# Helix Against Helix: A Minibinder for a Glutaredoxin-Domain Protein

The target was a glutaredoxin domain-containing protein from Chloroflexota. Its site was a mostly helical surface, with nonpolar side chains flanked by arginines and aspartates.

Target sequence: MPLTLVMINRTSGCPQSTLARRILDDLGVDYVEQHYDVDPAVRERLLRWTGFLSIPTLYVADGDPAQPISPPEPITPGTSPRGIDRGSMLTEPSTDQLLAWLRKHGLTRASEWVLG

Starting binder, 76 residues: SSLLEELVEAVEGGRSDDAERLAVELMLEEFGDPDFAREFVEFVRYLMKHMPDKTRPEKIRRMEAFLEELREEREQ

In silico complex, binder last:
Amino acid sequence: MPLTLVMINRTSGCPQSTLARRILDDLGVDYVEQHYDVDPAVRERLLRWTGFLSIPTLYVADGDPAQPISPPEPITPGTSPRGIDRGSMLTEPSTDQLLAWLRKHGLTRASEWVLG
Amino acid sequence: SSLLEELVEAVEGGRSDDAERLAVELMLEEFGDPDFAREFVEFVRYLMKHMPDKTRPEKIRRMEAFLEELREEREQ
Repeated sequence: MPLTLVMINRTSGCPQSTLARRILDDLGVDYVEQHYDVDPAVRERLLRWTGFLSIPTLYVADGDPAQPISPPEPITPGTSPRGIDRGSMLTEPSTDQLLAWLRKHGLTRASEWVLG
Repeated sequence: SSLLEELVEAVEGGRSDDAERLAVELMLEEFGDPDFAREFVEFVRYLMKHMPDKTRPEKIRRMEAFLEELREEREQ
């Protein structure tokens, strides 16, 4: 079953989301965008997972784009998820954090998507 | 020469610290907003660190495209 990379962002401008999109496009990584400012279910999940409305939030799914392949690893209550590798999920990453996370999930090699 | 021209020269020369400084200066001149400066600097670092085999025109084109997209977002 092919993996799906999901990015939660918003429809209005967000420099952090623009950076993530540029990197994904440059690497040829396919992804599905979900917008918390349009879809209340996305907003509810984002708030539940991050404790805020933190974007971009990326996660890996394998059938249902509403479900990460594993529950995101817990973080200390009241702290920001920013830049923390939560296994299936990563929020507001730096460039280095994003690339390491994509590599960990085998997403930085476009040929893997074609073969799967 | 302009800050963009100096940034291009730093990238071509592999001068990562200079490129980061010049990217900050350019973003502060263009936008004055630290959030925009941060993301452009991160992209310059990406190009320098993770795309060493890209040609100079390709790196410059990507930098300029990202800068234009940030300009468009500012106008929203």

The binder faced the site mainly with its third and fourth helices. All structures and effects on binding were computed, not measured, and may be mistaken. Each trial was compared with the current lead, initially the starting binder.

## 1. Y46E

The mutation Y46E, in the binder's third helix, was predicted to diminish binding. Tyr46 had rested against the target's Ile23, Asp26, Thr95 and Leu99 and hydrogen-bonded to Asp26. The variant could not be placed with confidence, perhaps because glutamate removed the ring and brought a negative charge near Asp26.

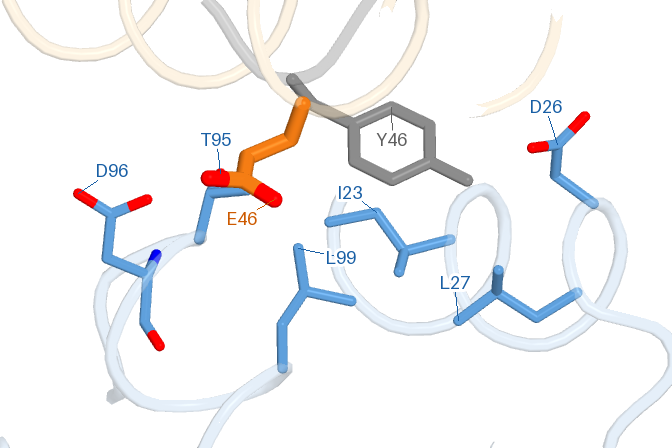
Y46E laid onto the earlier pose, with the old side chain gray, the new one orange and target residues, including Ile23 and Asp26, blue. Only one of the repeated predictions is pictured each time, with dashes for its possible hydrogen bonds; the text goes by what most predictions agree on, which may be fewer bonds.

## 2. F43M

With F43M, also in the third helix, predicted affinity was about the same, and the current lead was kept. Methionine touched the target's Leu19 and Arg22 as phenylalanine had, suggesting that a flexible nonpolar chain could stand in for the ring.

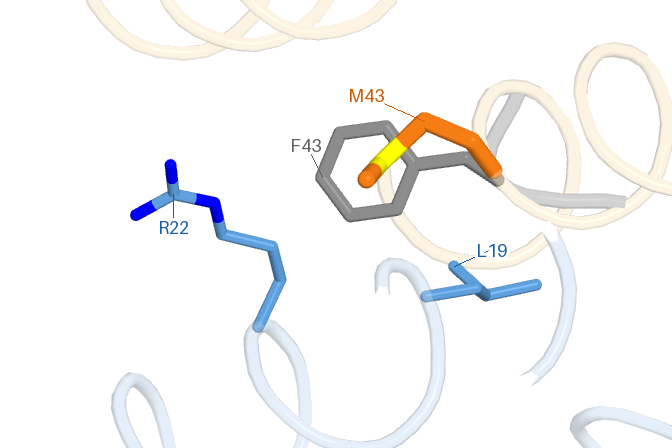
F43M beside the target's Leu19 and Arg22.

## 3. H50L

Predicted affinity was lower with H50L, at the end of the third helix. His50 had combined a hydrogen bond to the target's Asp96 with packing against Leu99. Leucine's side chain cannot form that bond, which may explain why no reliable complex emerged.

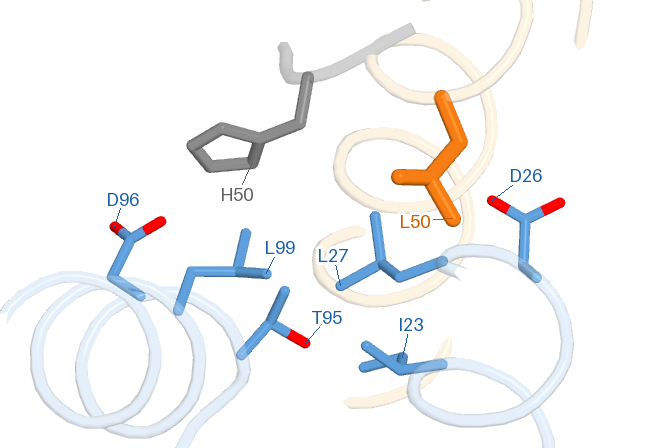
H50L laid onto the earlier pose, near the target's Asp96 and Leu99.

## 4. E42Q

E42Q left predicted binding essentially unchanged and was not adopted. From the third helix, both side chains lay against the target's Leu19 and hydrogen-bonded to Thr95, including its backbone. These interactions apparently needed no negative charge.

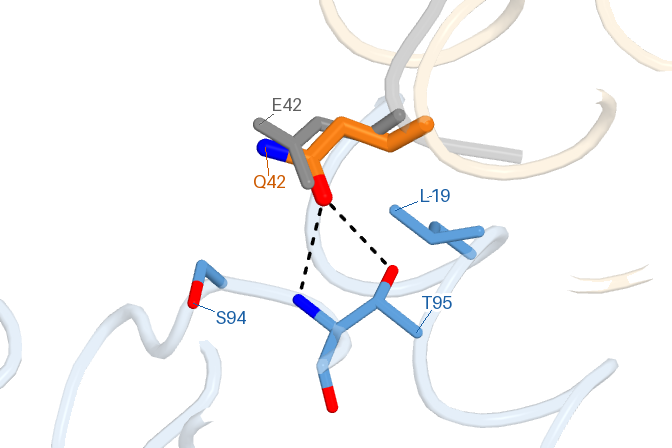
E42Q with the target's Leu19, Ser94 and Thr95.

## 5. F43I

F43I was predicted to diminish binding. Phenylalanine had spanned the target's Leu19 and Arg22, whereas the variant's placement was uncertain. Isoleucine is nonpolar like methionine, but shorter and branched near the backbone, so shape probably mattered.

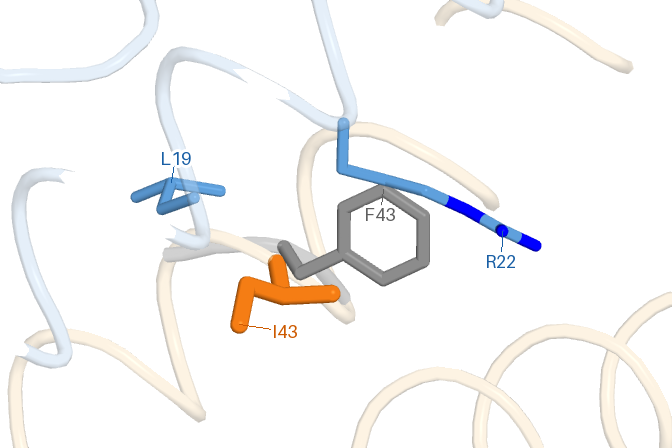
F43I beside the target's Leu19 and Arg22.

## 6. A65R

A65R, in the fourth helix, was predicted to boost binding, and this variant became the current lead. The backbone of Ala65 had hydrogen-bonded to the target's Arg22, which the new arginine only grazed, and the binder's Glu69 lost its contact with the target's Thr18. These changes did not explain the gain.

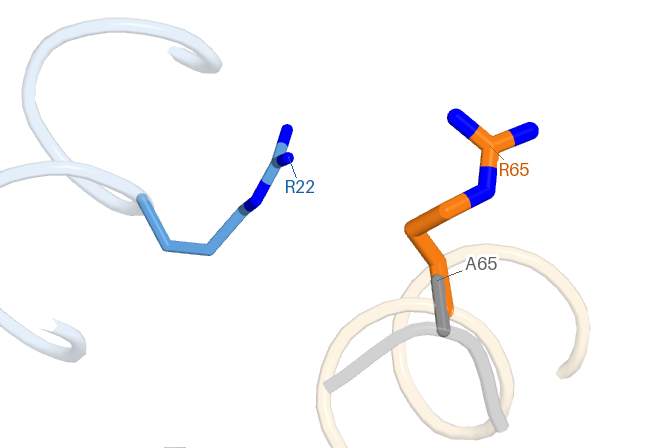
A65R beside the target's Arg22.

## 7. K49P

Predicted affinity was far lower after K49P. Lys49 had formed a salt bridge with the target's Asp96, and the variant had no dependable bound arrangement. Proline removed the charge and, lacking a backbone amide hydrogen, may also have distorted the third helix.

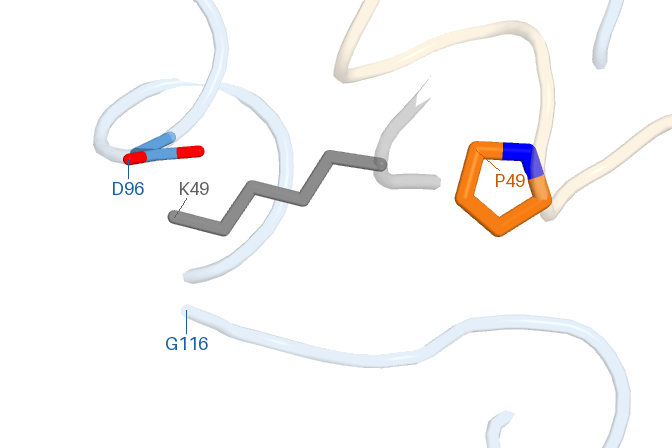
K49P laid onto the earlier pose, near the target's Asp96 and Gly116.

## 8. Y46L

Y46L was predicted to diminish binding greatly. In the current lead, Tyr46 lay across the target's Ile23, Thr95 and Leu99, but with leucine the binder's position became uncertain. A smaller hydrophobic group seemed unable to replace the broad ring.

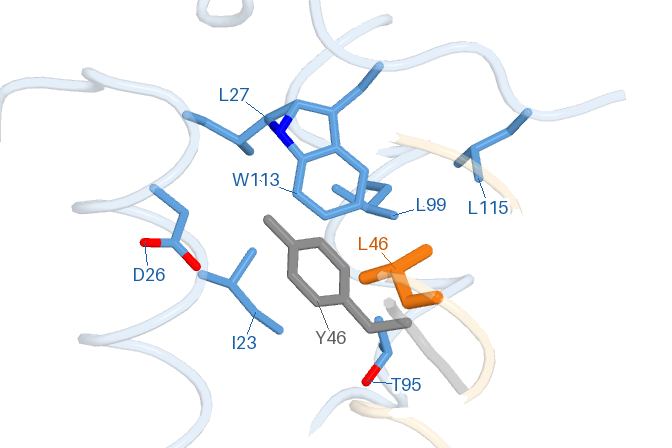
Y46L among target residues including Ile23, Thr95 and Leu99.

## 9. Y46Q

With Y46Q, predicted affinity was much lower. No trustworthy complex was obtained. Glutamine could offer hydrogen bonds, but presumably lacked the flat surface that tyrosine presented to the target's Ile23 and Leu99.

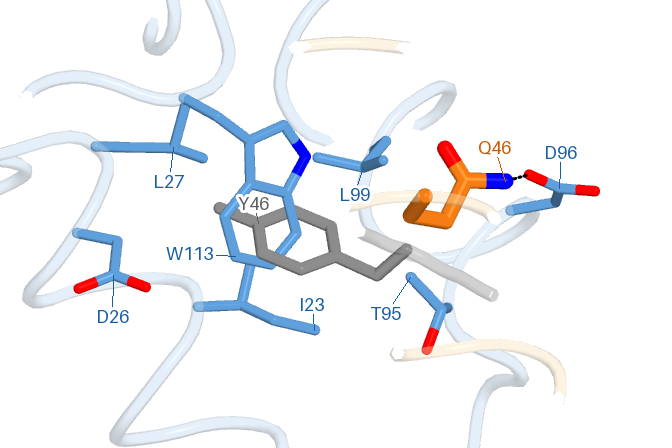
Y46Q near the target's Ile23, Asp26, Thr95 and Leu99.

## 10. H50K

The mutation H50K was predicted to diminish binding. His50 had hydrogen-bonded to the target's Asp96 and touched Leu99 and Trp113, while lysine merely brushed Trp113 and Val114. Among other shifts, the binder's Glu39 lost contact with the target's Pro15 and Gln16. A positive charge seemed a poor substitute for the compact polar ring.

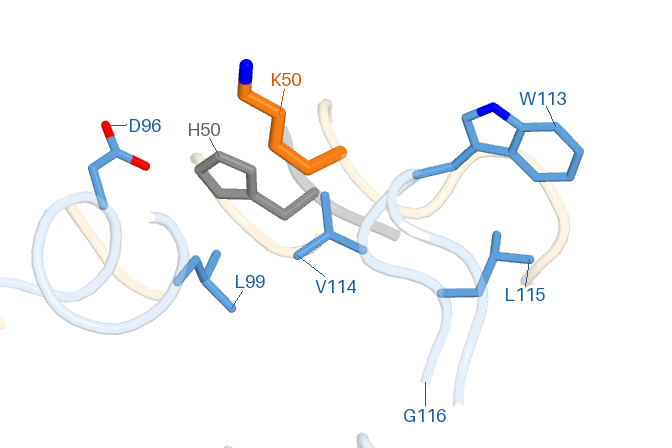
H50K with the target's Asp96, Leu99, Trp113 and Val114.

## 11. F43H

F43H gave lower predicted affinity. Histidine kept the contact with the target's Leu19 but lost that with Arg22, suggesting that its ring was too small or too polar for this position.

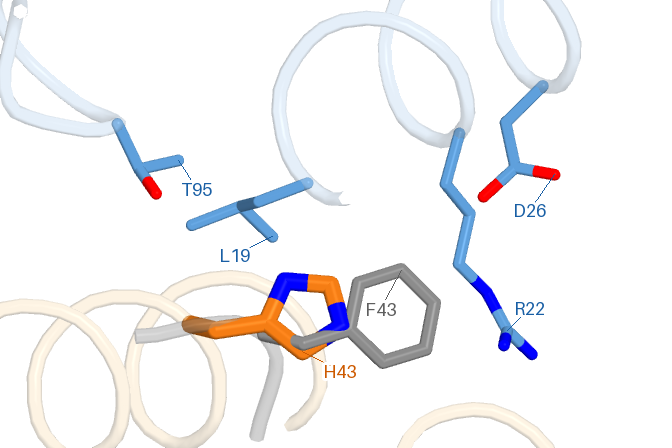
F43H near the target's Leu19, Arg22, Asp26 and Thr95.

## 12. F43I

Repeated alongside Arg65, F43I was predicted to diminish binding sharply. The ring that had met the target's Leu19 and Arg22 was gone, and the variant again lacked a reliable placement, consistent with a mismatch in shape.

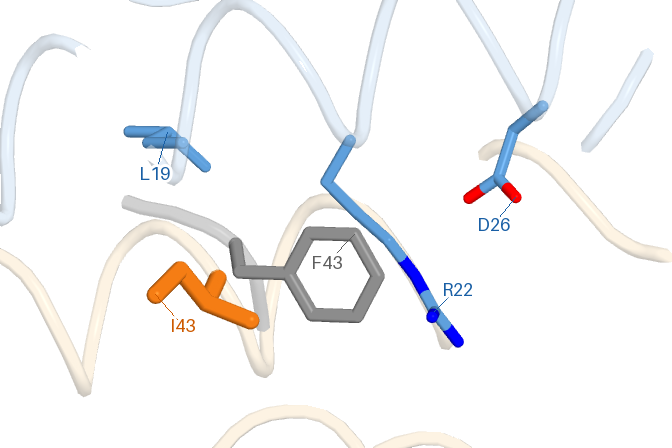
F43I with the target's Leu19, Arg22 and Asp26.

## 13. Y46K

For Y46K, predicted affinity was far lower. The modelled complex was too uncertain to assign contacts. A slender, charged lysine probably could not cover the target's Ile23, Thr95 and Leu99 as tyrosine had.

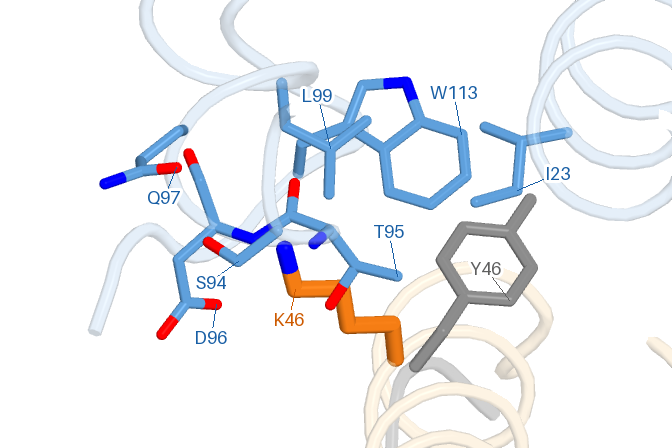
Y46K laid onto the earlier pose, near the target's Ile23, Thr95 and Leu99.

## 14. F36Y

F36Y, in the loop before the third helix, was predicted to boost binding greatly and joined A65R in the current lead. Phenylalanine had touched only the target's Pro15, whereas tyrosine also reached Thr18. The binder's Phe43 gained contact with the target's Ile23, and its Glu69 a salt bridge to Arg21, although its Glu42 lost a hydrogen bond to Thr95. The added hydroxyl may have helped by extending the side chain and subtly reseating the binder.

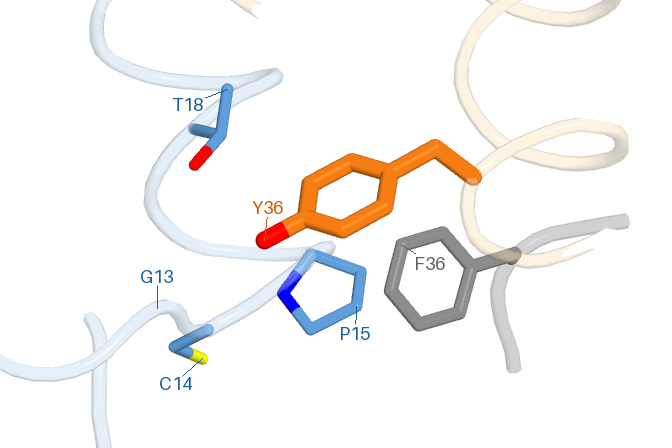
F36Y beside the target's Gly13, Cys14, Pro15 and Thr18.

## 15. E39R

Predicted affinity was much lower with E39R, early in the third helix. Arginine retained glutamate's contacts with the target's Pro15 and Leu19 and added a hydrogen bond to Gln16, so local contacts did not explain the result. The cost may have arisen elsewhere: the binder's Arg62 lost packing against the target's Asp26, and its Glu73 lost a salt bridge to Arg21.

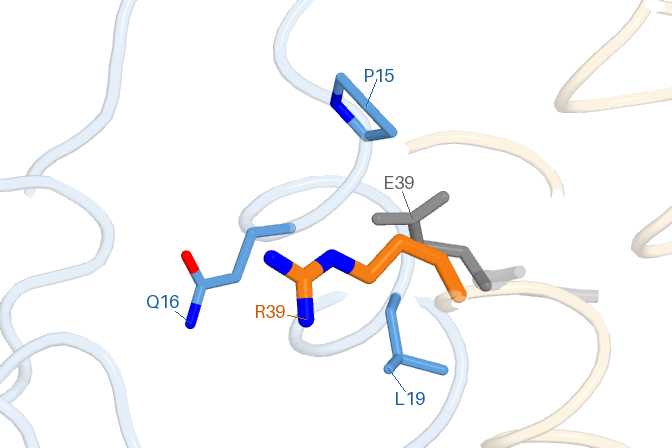
E39R with the target's Pro15, Gln16 and Leu19.

## 16. F43I

With Tyr36 now present, F43I gave far lower predicted affinity. Phe43 had by then reached the target's Ile23 as well as Leu19 and Arg22. The variant yielded no convincing complex, probably because isoleucine could not span that surface.

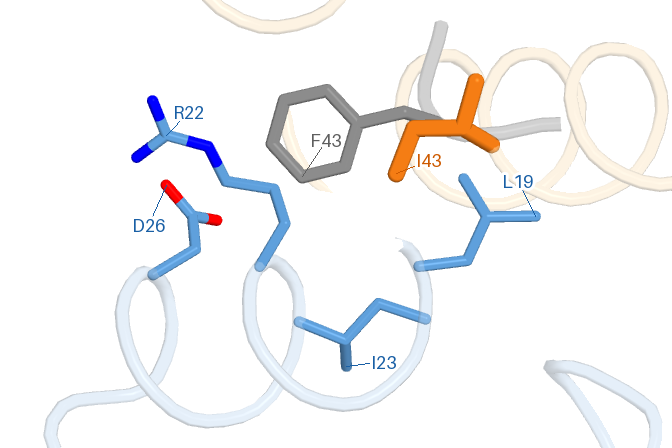
F43I near the target's Leu19, Arg22, Ile23 and Asp26.

## 17. E39A

E39A was predicted to diminish binding severely. Alanine still touched the target's Pro15 but no longer Leu19. The binder's Phe43 and Tyr46 lost their respective contacts with the target's Ile23 and Leu99, and its Arg38 approached the target's like-charged Arg82. Despite new contacts with the target's Gln16, the third helix appeared less well seated.

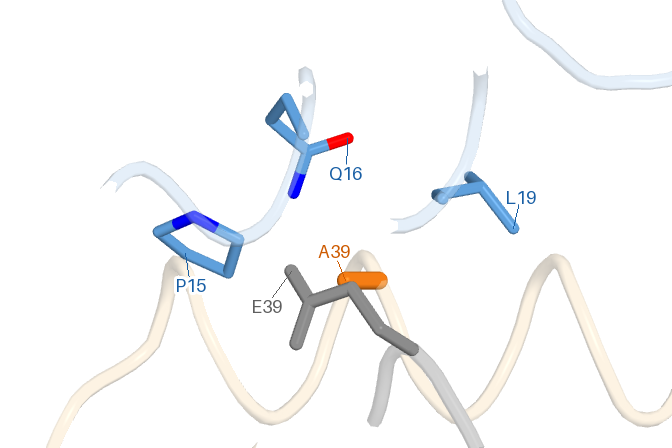
E39A with the target's Pro15, Gln16 and Leu19.

## 18. R65H

After R65H, predicted affinity was lower. Arg65 had sat near the target's similarly charged Arg22, whereas histidine hydrogen-bonded to it. That exchange looked favorable, so the contacts left the outcome unexplained.

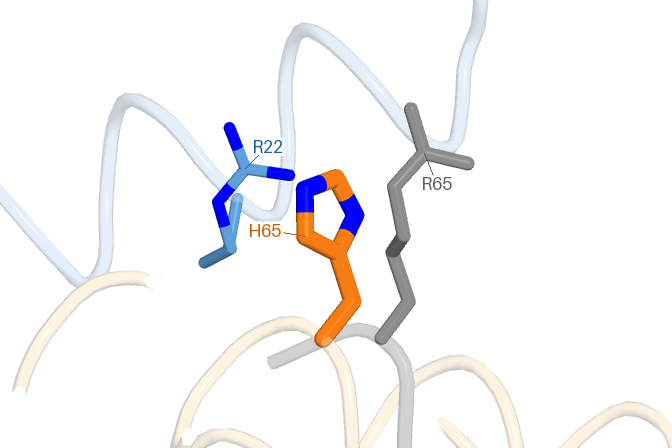
R65H beside the target's Arg22.

## What the target wants from a binder

The best design came from trial 14 and carried A65R and F36Y. Its interface was modelled with confidence, and its predicted affinity was far higher than that of the starting binder.

Final sequence: SSLLEELVEAVEGGRSDDAERLAVELMLEEFGDPDYAREFVEFVRYLMKHMPDKTRPEKIRRMERFLEELREEREQ

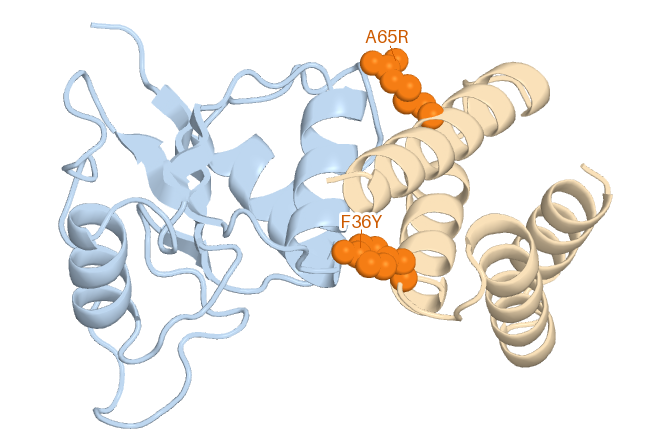
The final complex, with the target pale blue, the binder pale orange and the F36Y and A65R side chains as orange spheres.

The predictions favored a row of rings along the binder's third helix. Position 46 called for tyrosine over the target's Ile23, Thr95 and Leu99, rather than glutamate, leucine, glutamine or lysine. Position 43 suited a nonpolar side chain reaching the target's Leu19 and Arg22, either phenylalanine or, in the starting binder, methionine, while isoleucine and histidine were disfavored. At position 50, histidine, which both packed and hydrogen-bonded, outperformed leucine and lysine.

Around this core, the predictions favored tyrosine at binder position 36, against the target's Pro15 and Thr18, and glutamate rather than arginine or alanine at 39. Position 42 accepted glutamate or glutamine, and 65 preferred arginine for unclear reasons. At 49 they favored keeping lysine opposite the target's Asp96 and avoiding proline within the helix.